Substitutions in a minibinder against RuvC

The starting design is a 65-residue minibinder that lays two helices against a mostly helical surface of RuvC, the bacterial enzyme that cuts Holliday junctions.

Target sequence: MLRARNDNNGKFIMAIILGIDPGSCITGYGVIQSTESKLTYLDSGCIKLGNNPFSERLKKIFDGLQIILNEYKPTDVAIEQVFFHINPNAALKLGQARGAAIVAAAVSELSVSEYSARQVKQSVVGYGAANKQQVQHMVRLLLNLSDSPQADAADALAIAVCHAQSKPLQTALAQEMGLQKRFRRGRLR

Starting binder sequence: MEEKKKVIKFYLQLIDDAEKGYEDRIEKLLKDEEDKKAAKIKAKLYSKIHKGNIKTLEDAIKELQ

Backbone model:
């Protein structure tokens, strides 16, 4: 039987969050640790896929993320939603790259949370139309990094930060919806 | 010295943008969210995130001065 994670011993629940910015040429990843009041950088980088045949690119995404999942044992996985405003072939390849990342998480029995680019920017920078430079700077400041991470890694870290900031909301809303349902019906069960 | 001034100006602009973004987010929340209790929970979280982002930028400016 699992005990409550905040059991009055002064321990707050920690989450280790893997953020993934899928791409068919470069896939970014970022790993952070989240407590109630603090975000801590653990790792980030890029899986470079190059000019390899597409099946080999998908394997590289899967294998690379499996290494990261095994090393950090994240509790949460977050990925950016795909926005299709490019040609259909590029959209299909991006979807396949995204699929490889999702399967890697599924093999580790982790569900995947999805966020739009606008959600990520709004959470990390404070407005949804932020540019890449603004995102990079805020990621560096929020995670207390001495230098800006590589652009794709910064995007993945931003996704992870957005998830950390959104998770308390999801918990609070779920609890409130349960209480409202019971109250509205006039009974407790 | 002059690079510090450029960075401080950049962070001050980010603060201005974040303030406007927060105001827009709250305005949209009040307009769109039908559930009063859900709106309260969301507003509280958005305020906490906003305050944290502003403090982060303000601390960064202070360290450059």
């Amino acid at each position: 039987m699992l005990r409550a994670r905040n059991d009055n011993n002064g321990k707050f629940i920690m989450a280790i969050i893997l953020g993934i910015d899928p791409g068919s040429c470069i896939t970014g990843y970022g790993v952070i640790q989240s407590t109630e009041s603090k975000l801590t950088y653990l790792d980030s980088g890029c899986i470079k896929l190059g000019n390899n045949p597409f099946s080999e690119r998908l394997k590289k995404i899967f294998d690379g993320l499996q290494i990261i999942l095994n090393e950090y044992k994240p509790t949460d996985v977050a990925i950016e939603q795909v926005f299709f405003h490019i040609n259909p072939n590029a959209a299909l390849k991006l979807g396949q790259a995204r699929g490889a990342a999702i399967v890697a998480a599924a093999v580790s029995e982790l569900s995947v949370s999805e966020y739009s680019a606008r959600q990520v920017k709004q959470s990390v920078v404070g407005y949804g139309a932020a540019n890449k430079q603004q995102v990079q700077h805020m990621v560096r400041l929020l995670l207390n990094l001495s230098d800006s991470p590589q652009a794709d890694a910064a995007d993945a870290l931003a996704i992870a930060v957005c998830h950390a900031q959104s998770k308390p909301l999801q918990t609070a809303l779920a609890q409130e919806m349960g209480l409202q349902k019971r109250f509205r019906r006039g009974r407790l069960r | 010295m002059e690079e510090k001034k450029k960075v401080i100006k950049f962070y001050l602009q980010l603060i201005d943008d974040a303030e406007k973004g927060y105001e827009d987010r709250i305005e949209k929340l009040l307009k769109d969210e039908e559930d009063k209790k859900a709106a309260k929970i969301k507003a509280k979280l958005y305020s906490k995130i906003h305050k944290g982002n502003i403090k982060t930028l303000e601390d960064a400016i202070k360290e450059l001065q």

All structures here are computed rather than measured, as is every judgment that a substitution strengthens, weakens or preserves binding. Residues cited with numbers above 100 belong to the target, and the rest to the binder.

On the binder's first helix, Phe10, Tyr11 and Leu14 meet the target stretch from Gln133 to Leu141, while Asp17 reaches Tyr127 in a target loop. The second helix runs from target Glu176, past Leu169 and Gln165, to Met138 and Leu141. Each round changes the parent, meaning the best design so far.

1. Problem: Ile49, on the binder's second helix, rests against target Gln165. In your opinion, does I49Y push the predicted affinity up or down? Solution: Neither direction, it seems, so the parent stays. Tyr49 keeps the contact and adds a hydrogen bond to the Gln165 backbone, while binder Asp17 gains one to target Gln134. These bonds may only repay the cost of taking polar groups out of water.

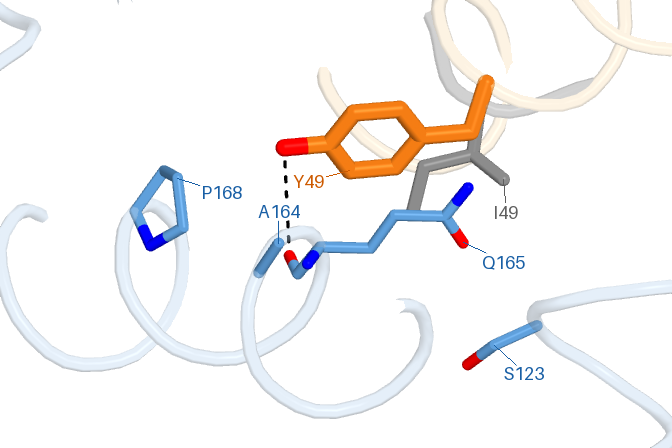
I49Y near target Gln165 and Pro168, with the old side chain in gray, the new one in orange and target residues in blue. The close-ups each come from a single predicted structure, whose polar contacts are dashed; the description keeps to bonds found in a majority of the models.

2. Problem: Leu14, on the first helix, touches target Gln134. Could you tell me whether L14F improves affinity? Solution: No, predicted affinity drops, and Leu14 stays. Phe14 reaches target Val125 and Met138 as well, but binder Asn53 loses its hydrogen bond to the Ser123 backbone and Thr56 leaves Leu142. The bulky, rigid ring may nudge the second helix out of place.

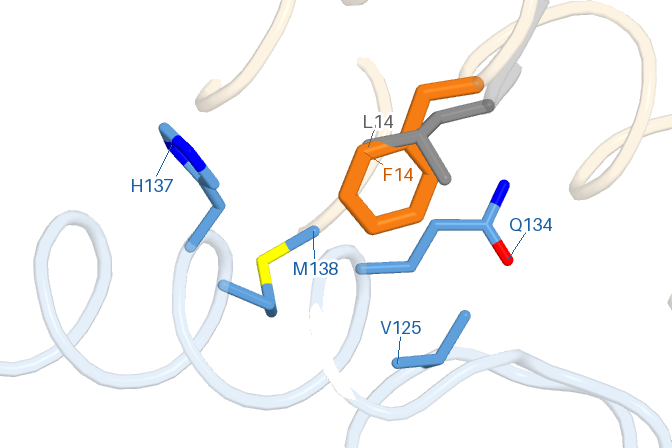
L14F among target Val125, Gln134, His137 and Met138.

3. Problem: Asn53, on the second helix, hydrogen-bonds to the backbone of target Ser123 and lies against Met138. If N53M went into the binder, would the complex be more or less stable? Solution: Less stable, by prediction, so it is set aside. Met53 touches target Val125 and Gly126 instead, and binder Thr56 loses Leu142. Methionine cannot donate the amide's hydrogen bond, which probably helps to position this helix.

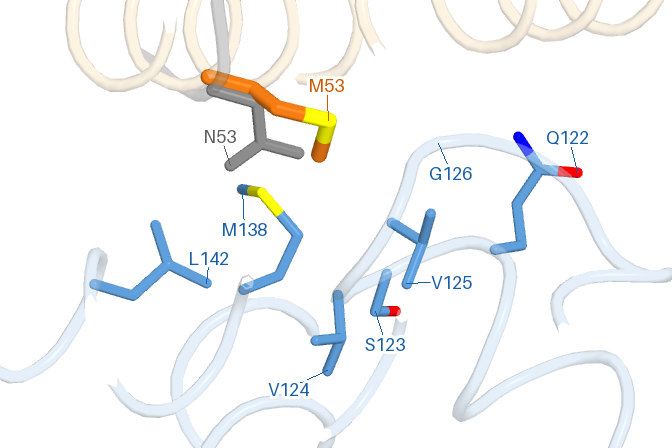
N53M beside target residues Gln122 through Gly126, Met138 and Leu142.

4. Problem: L14H puts a polar ring in place of the leucine next to target Gln134. Can you tell me whether binding gets worse or better? Solution: Most likely neither, as modelled, and the parent is unchanged. His14 touches target Val125, Gln134 and Met138 and hydrogen-bonds to the Val125 backbone. Binder Asp17 gains a bond to Gln134, and Thr56 reaches Met138. This ring seems easier to accommodate than phenylalanine's, though burying its polar atoms may cancel the gains.

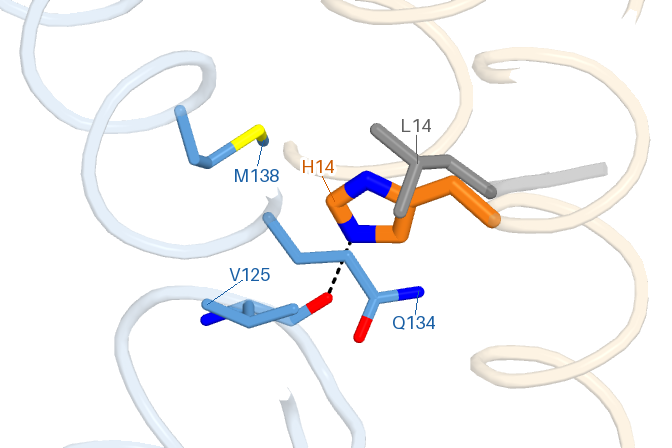
L14H with target Val125, Gln134 and Met138.

5. Problem: Ala18, on the first helix, only grazes target Val125, Gly126 and Tyr127. Which word fits the A18Q variant's binding: stronger or weaker? Solution: Weaker is the prediction, so alanine remains. Gln18 lies against Val125 and hydrogen-bonds to its backbone, but binder Asn53 loses its bond to Ser123. The longer side chain may crowd this part of the target.

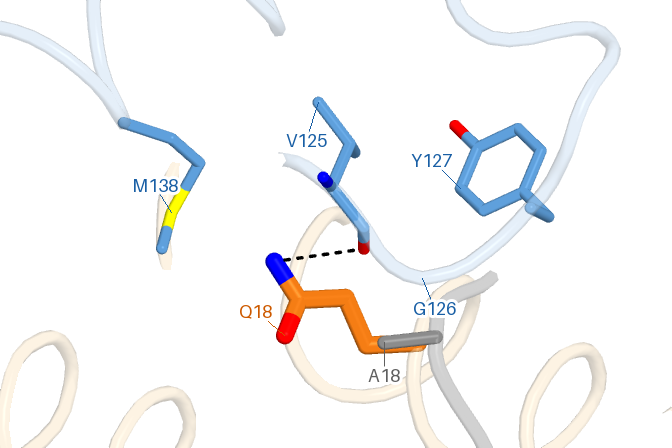
A18Q facing target Val125, Gly126 and Tyr127.

6. Problem: Leu57, on the second helix, sits against target Met138. Would you say L57R moves affinity up or down? Solution: Down, by a large predicted margin, and the parent stands. The variant cannot be placed reliably on the target, so its contacts are unknown. A plausible cause is the cost of forcing a long, charged side chain into a hydrophobic contact.

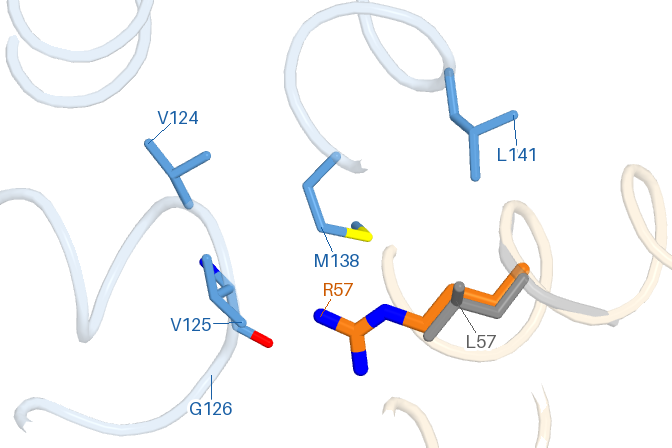
L57R laid onto the parent's pose, near target Val124, Val125, Met138 and Leu141.

7. Problem: Lys37, on the second helix, touches target Glu176 and Gln180, forming a salt bridge with the glutamate. Does K37H improve affinity? Solution: No, computed affinity is steady, and lysine is retained. His37 touches both residues and hydrogen-bonds to Glu176. Either that bond stands in for the salt bridge, or the charge pair contributes little to begin with.

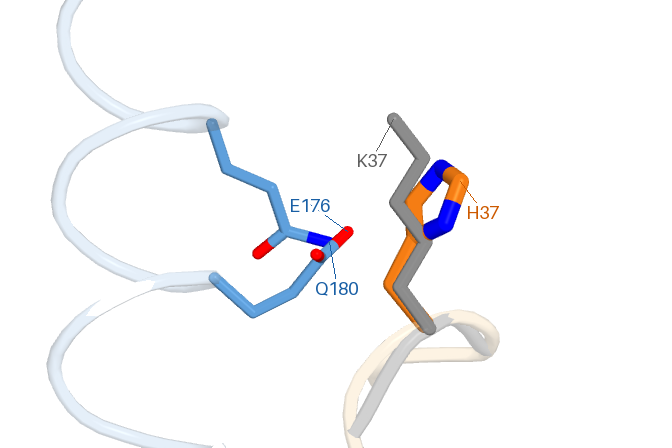
K37H opposite target Glu176 and Gln180.

8. Problem: Ala60, near the end of the second helix, meets target Leu141. With A60S, would the complex be more or less stable? Solution: It is expected to be less stable, so the substitution is dropped. Ser60 still meets Leu141, and the contacts alone do not explain the loss. A hydroxyl may simply be a poor partner for a leucine side chain.

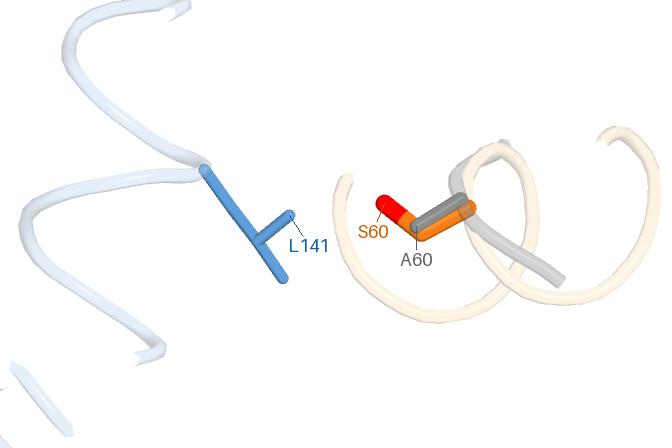
A60S next to target Leu141.

9. Problem: Asp17, on the first helix, leans on target Tyr127 and hydrogen-bonds to it. Does binding get worse or better with D17E? Solution: Most likely neither, according to the prediction, and the parent carries on. Glu17 still touches Tyr127 but bonds to target Gln134 instead. Keeping the charge while changing the hydrogen-bond partner looks like an even trade.

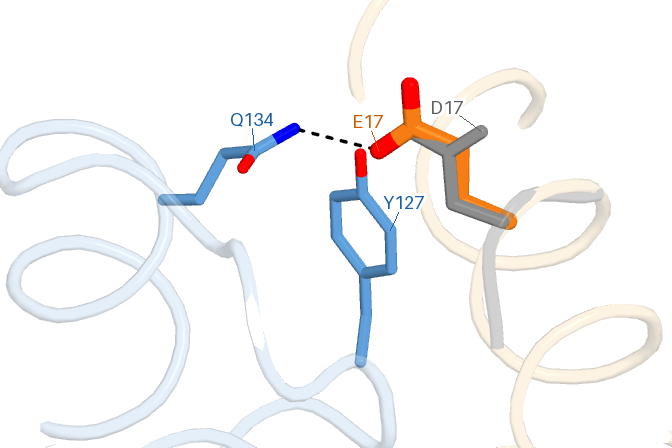
D17E with target Tyr127 and Gln134.

10. Problem: Phe10, on the first helix, lies across target Gln133, Gln134 and His137. Pick the word for the F10R variant's binding: stronger or weaker? Solution: Weaker, as computed, so Phe10 stays. Arg10 makes no lasting contact with the target. Although those target residues are polar, they apparently offer a surface that suits a flat ring better than a flexible, charged chain.

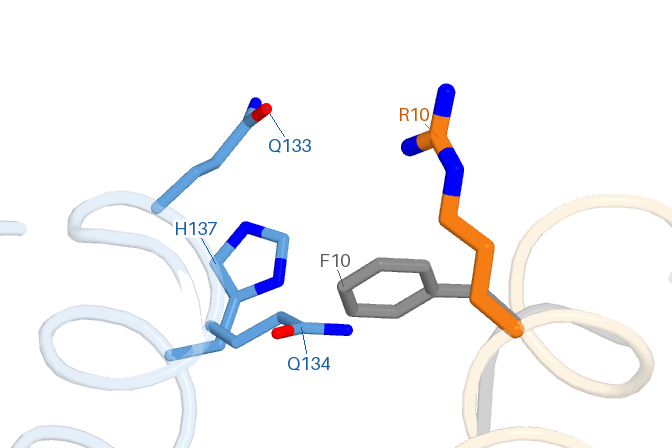
F10R beside target Gln133, Gln134 and His137.

11. Problem: I49T places a smaller, more polar residue where isoleucine touches target Gln165. What is your view: does affinity go up or down? Solution: Neither direction is predicted, and the parent keeps Ile49. Thr49 only brushes target Ser123 and Gln165. Since tyrosine also makes little difference, this position probably contributes little.

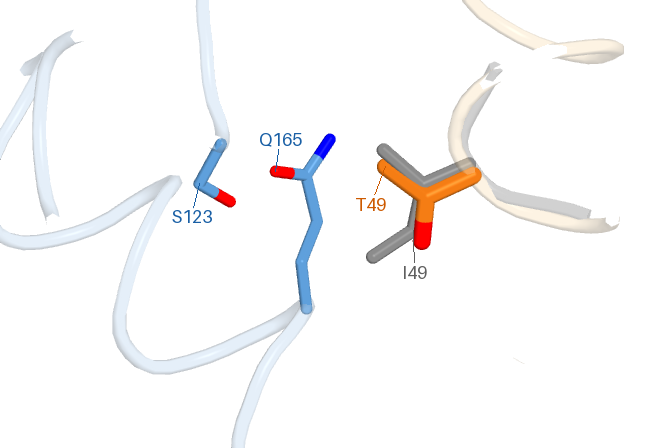
I49T near target Ser123 and Gln165.

12. Problem: Binder Ala18 is only just in contact with target Val125 and the adjoining loop. Could you say whether the hydrophobic substitution A18L improves affinity? Solution: No, modelled affinity drops, and it is not kept. Leu18 presses on Val125, binder Asn53 switches its backbone hydrogen bond from Ser123 to Val125, and Thr56 loses Leu142. Glutamine and leucine disturb the same bond, which suggests that size is the trouble, whatever the polarity.

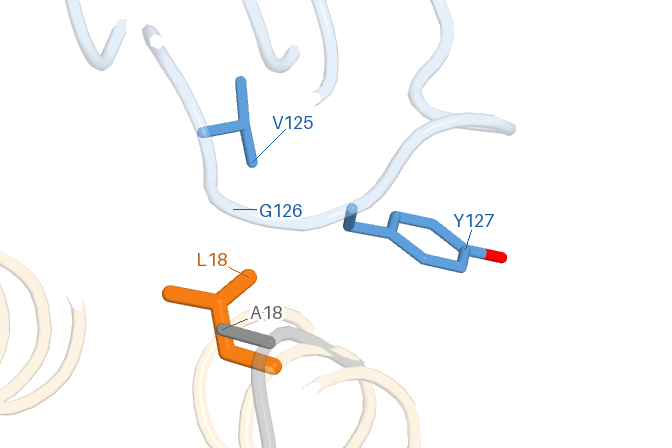
A18L alongside target Val125, Gly126 and Tyr127.

13. Problem: Binder Asp17 offers target Tyr127 both contact and a hydrogen bond. If D17L went in, would the complex be more or less stable? Solution: More stable, by prediction, and this variant becomes the parent. Leu17 lies against Tyr127 with no hydrogen bond. Given that glutamate brings no gain, the aromatic ring probably prefers a nonpolar neighbor, which sheds water more cheaply than a carboxylate.

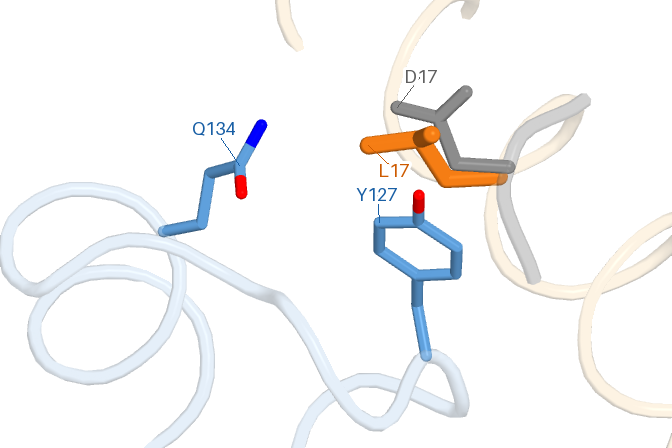
D17L near target Tyr127 and Gln134.

14. Problem: In the new parent, binder Leu14 touches target Gln134 and Met138. Can you tell me whether binding gets worse or better with L14M? Solution: Better, the prediction says, so Met14 joins Leu17 in the parent. Methionine touches the same residues, while binder Thr56 gains contact with Met138 and Asn53 loses a hydrogen bond that the previous parent makes to the Val124 backbone. The contacts give no clear explanation, but an unbranched, flexible chain may settle here more easily than leucine or either ring.

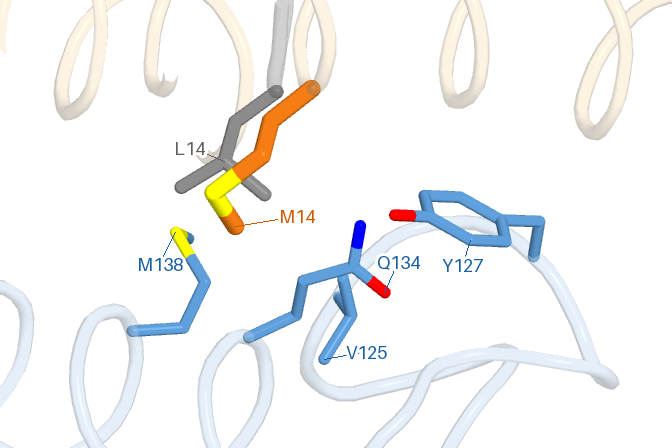
L14M amid target Val125, Tyr127, Gln134 and Met138.

15. Problem: Leu45, on the second helix, rests on target Leu169. Is the L45N variant's binding stronger or weaker? Solution: Neither; it is computed to be about equal, and leucine stays. Asn45 still touches Leu169 and adds a hydrogen bond to the backbone of target Gln165, perhaps making up for its smaller hydrophobic surface.

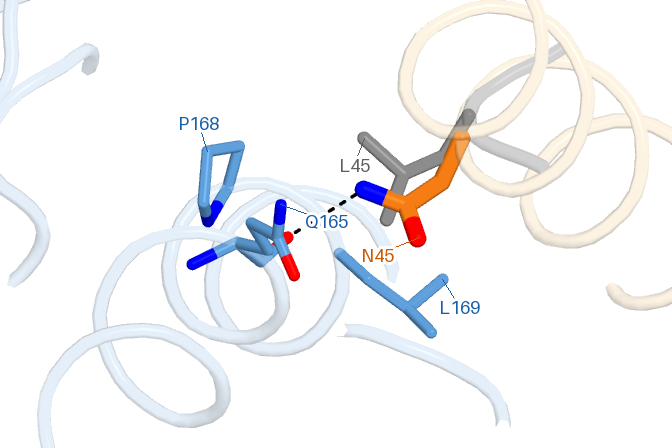
L45N with target Gln165, Pro168 and Leu169.

16. Problem: Ala38, on the second helix, scarcely reaches target Leu173. Do you think A38I pushes affinity up or down? Solution: Neither direction, it seems from the prediction, so the parent is retained. Ile38 makes fuller contact with Leu173 and also meets Glu176, but binder Thr56 loses target Met138. A gain at one end of the helix may be offset at the other.

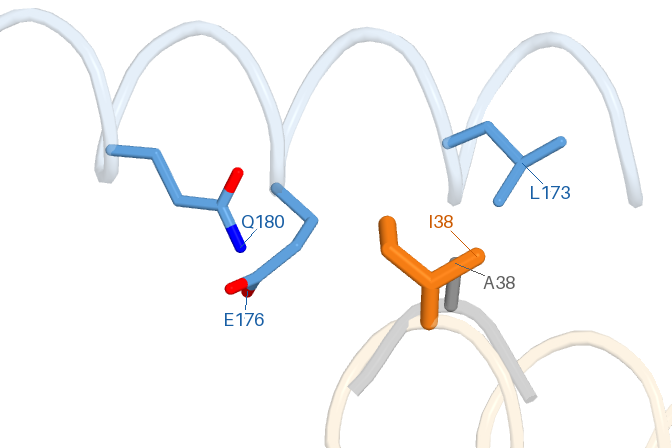
A38I facing target Leu173, Glu176 and Gln180.

The best design overall carries D17L and L14M. It is predicted to bind far better than the starting design, and its interface is modelled with confidence.

Final binder sequence: MEEKKKVIKFYLQMIDLAEKGYEDRIEKLLKDEEDKKAAKIKAKLYSKIHKGNIKTLEDAIKELQ

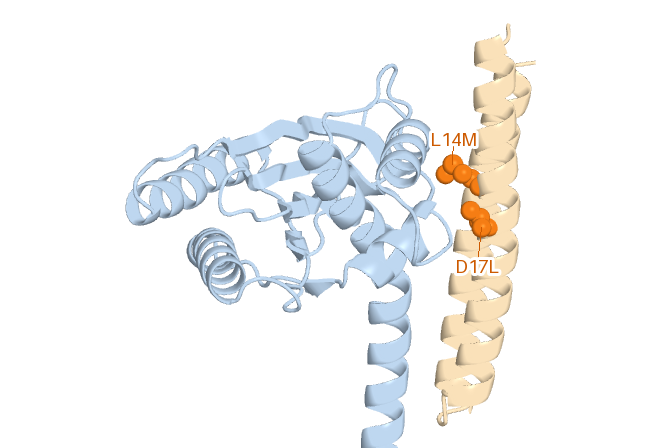
The whole final complex, with the target in pale blue, the binder in pale orange and the substituted side chains, Met14 and Leu17, as orange spheres.

The predictions favor a binder that brings nonpolar side chains to the target surface spanning Tyr127, Gln134, His137, Met138 and Leu141. On the first helix, that means an aromatic ring at position 10, flexible methionine at 14 and leucine at 17. On the second, it means leucine at 57 and alanine at 60, together with a polar anchor, Asn53, bonded to the target's Ser123 backbone. Binder Tyr11, Ile41 and Thr56 also sit in the interface, but their preferences are untested. Positions 37, 38, 45 and 49 tolerate the substitutions tried without benefiting from them.

The predictions disfavor arginine at 10 and especially at 57, serine at 60, methionine at 53, phenylalanine at 14 and larger side chains in place of Ala18. Added hydrogen bonds or contacts do not by themselves improve predicted binding, and the variants that give up the bond between binder Asn53 and target Ser123 all fare worse.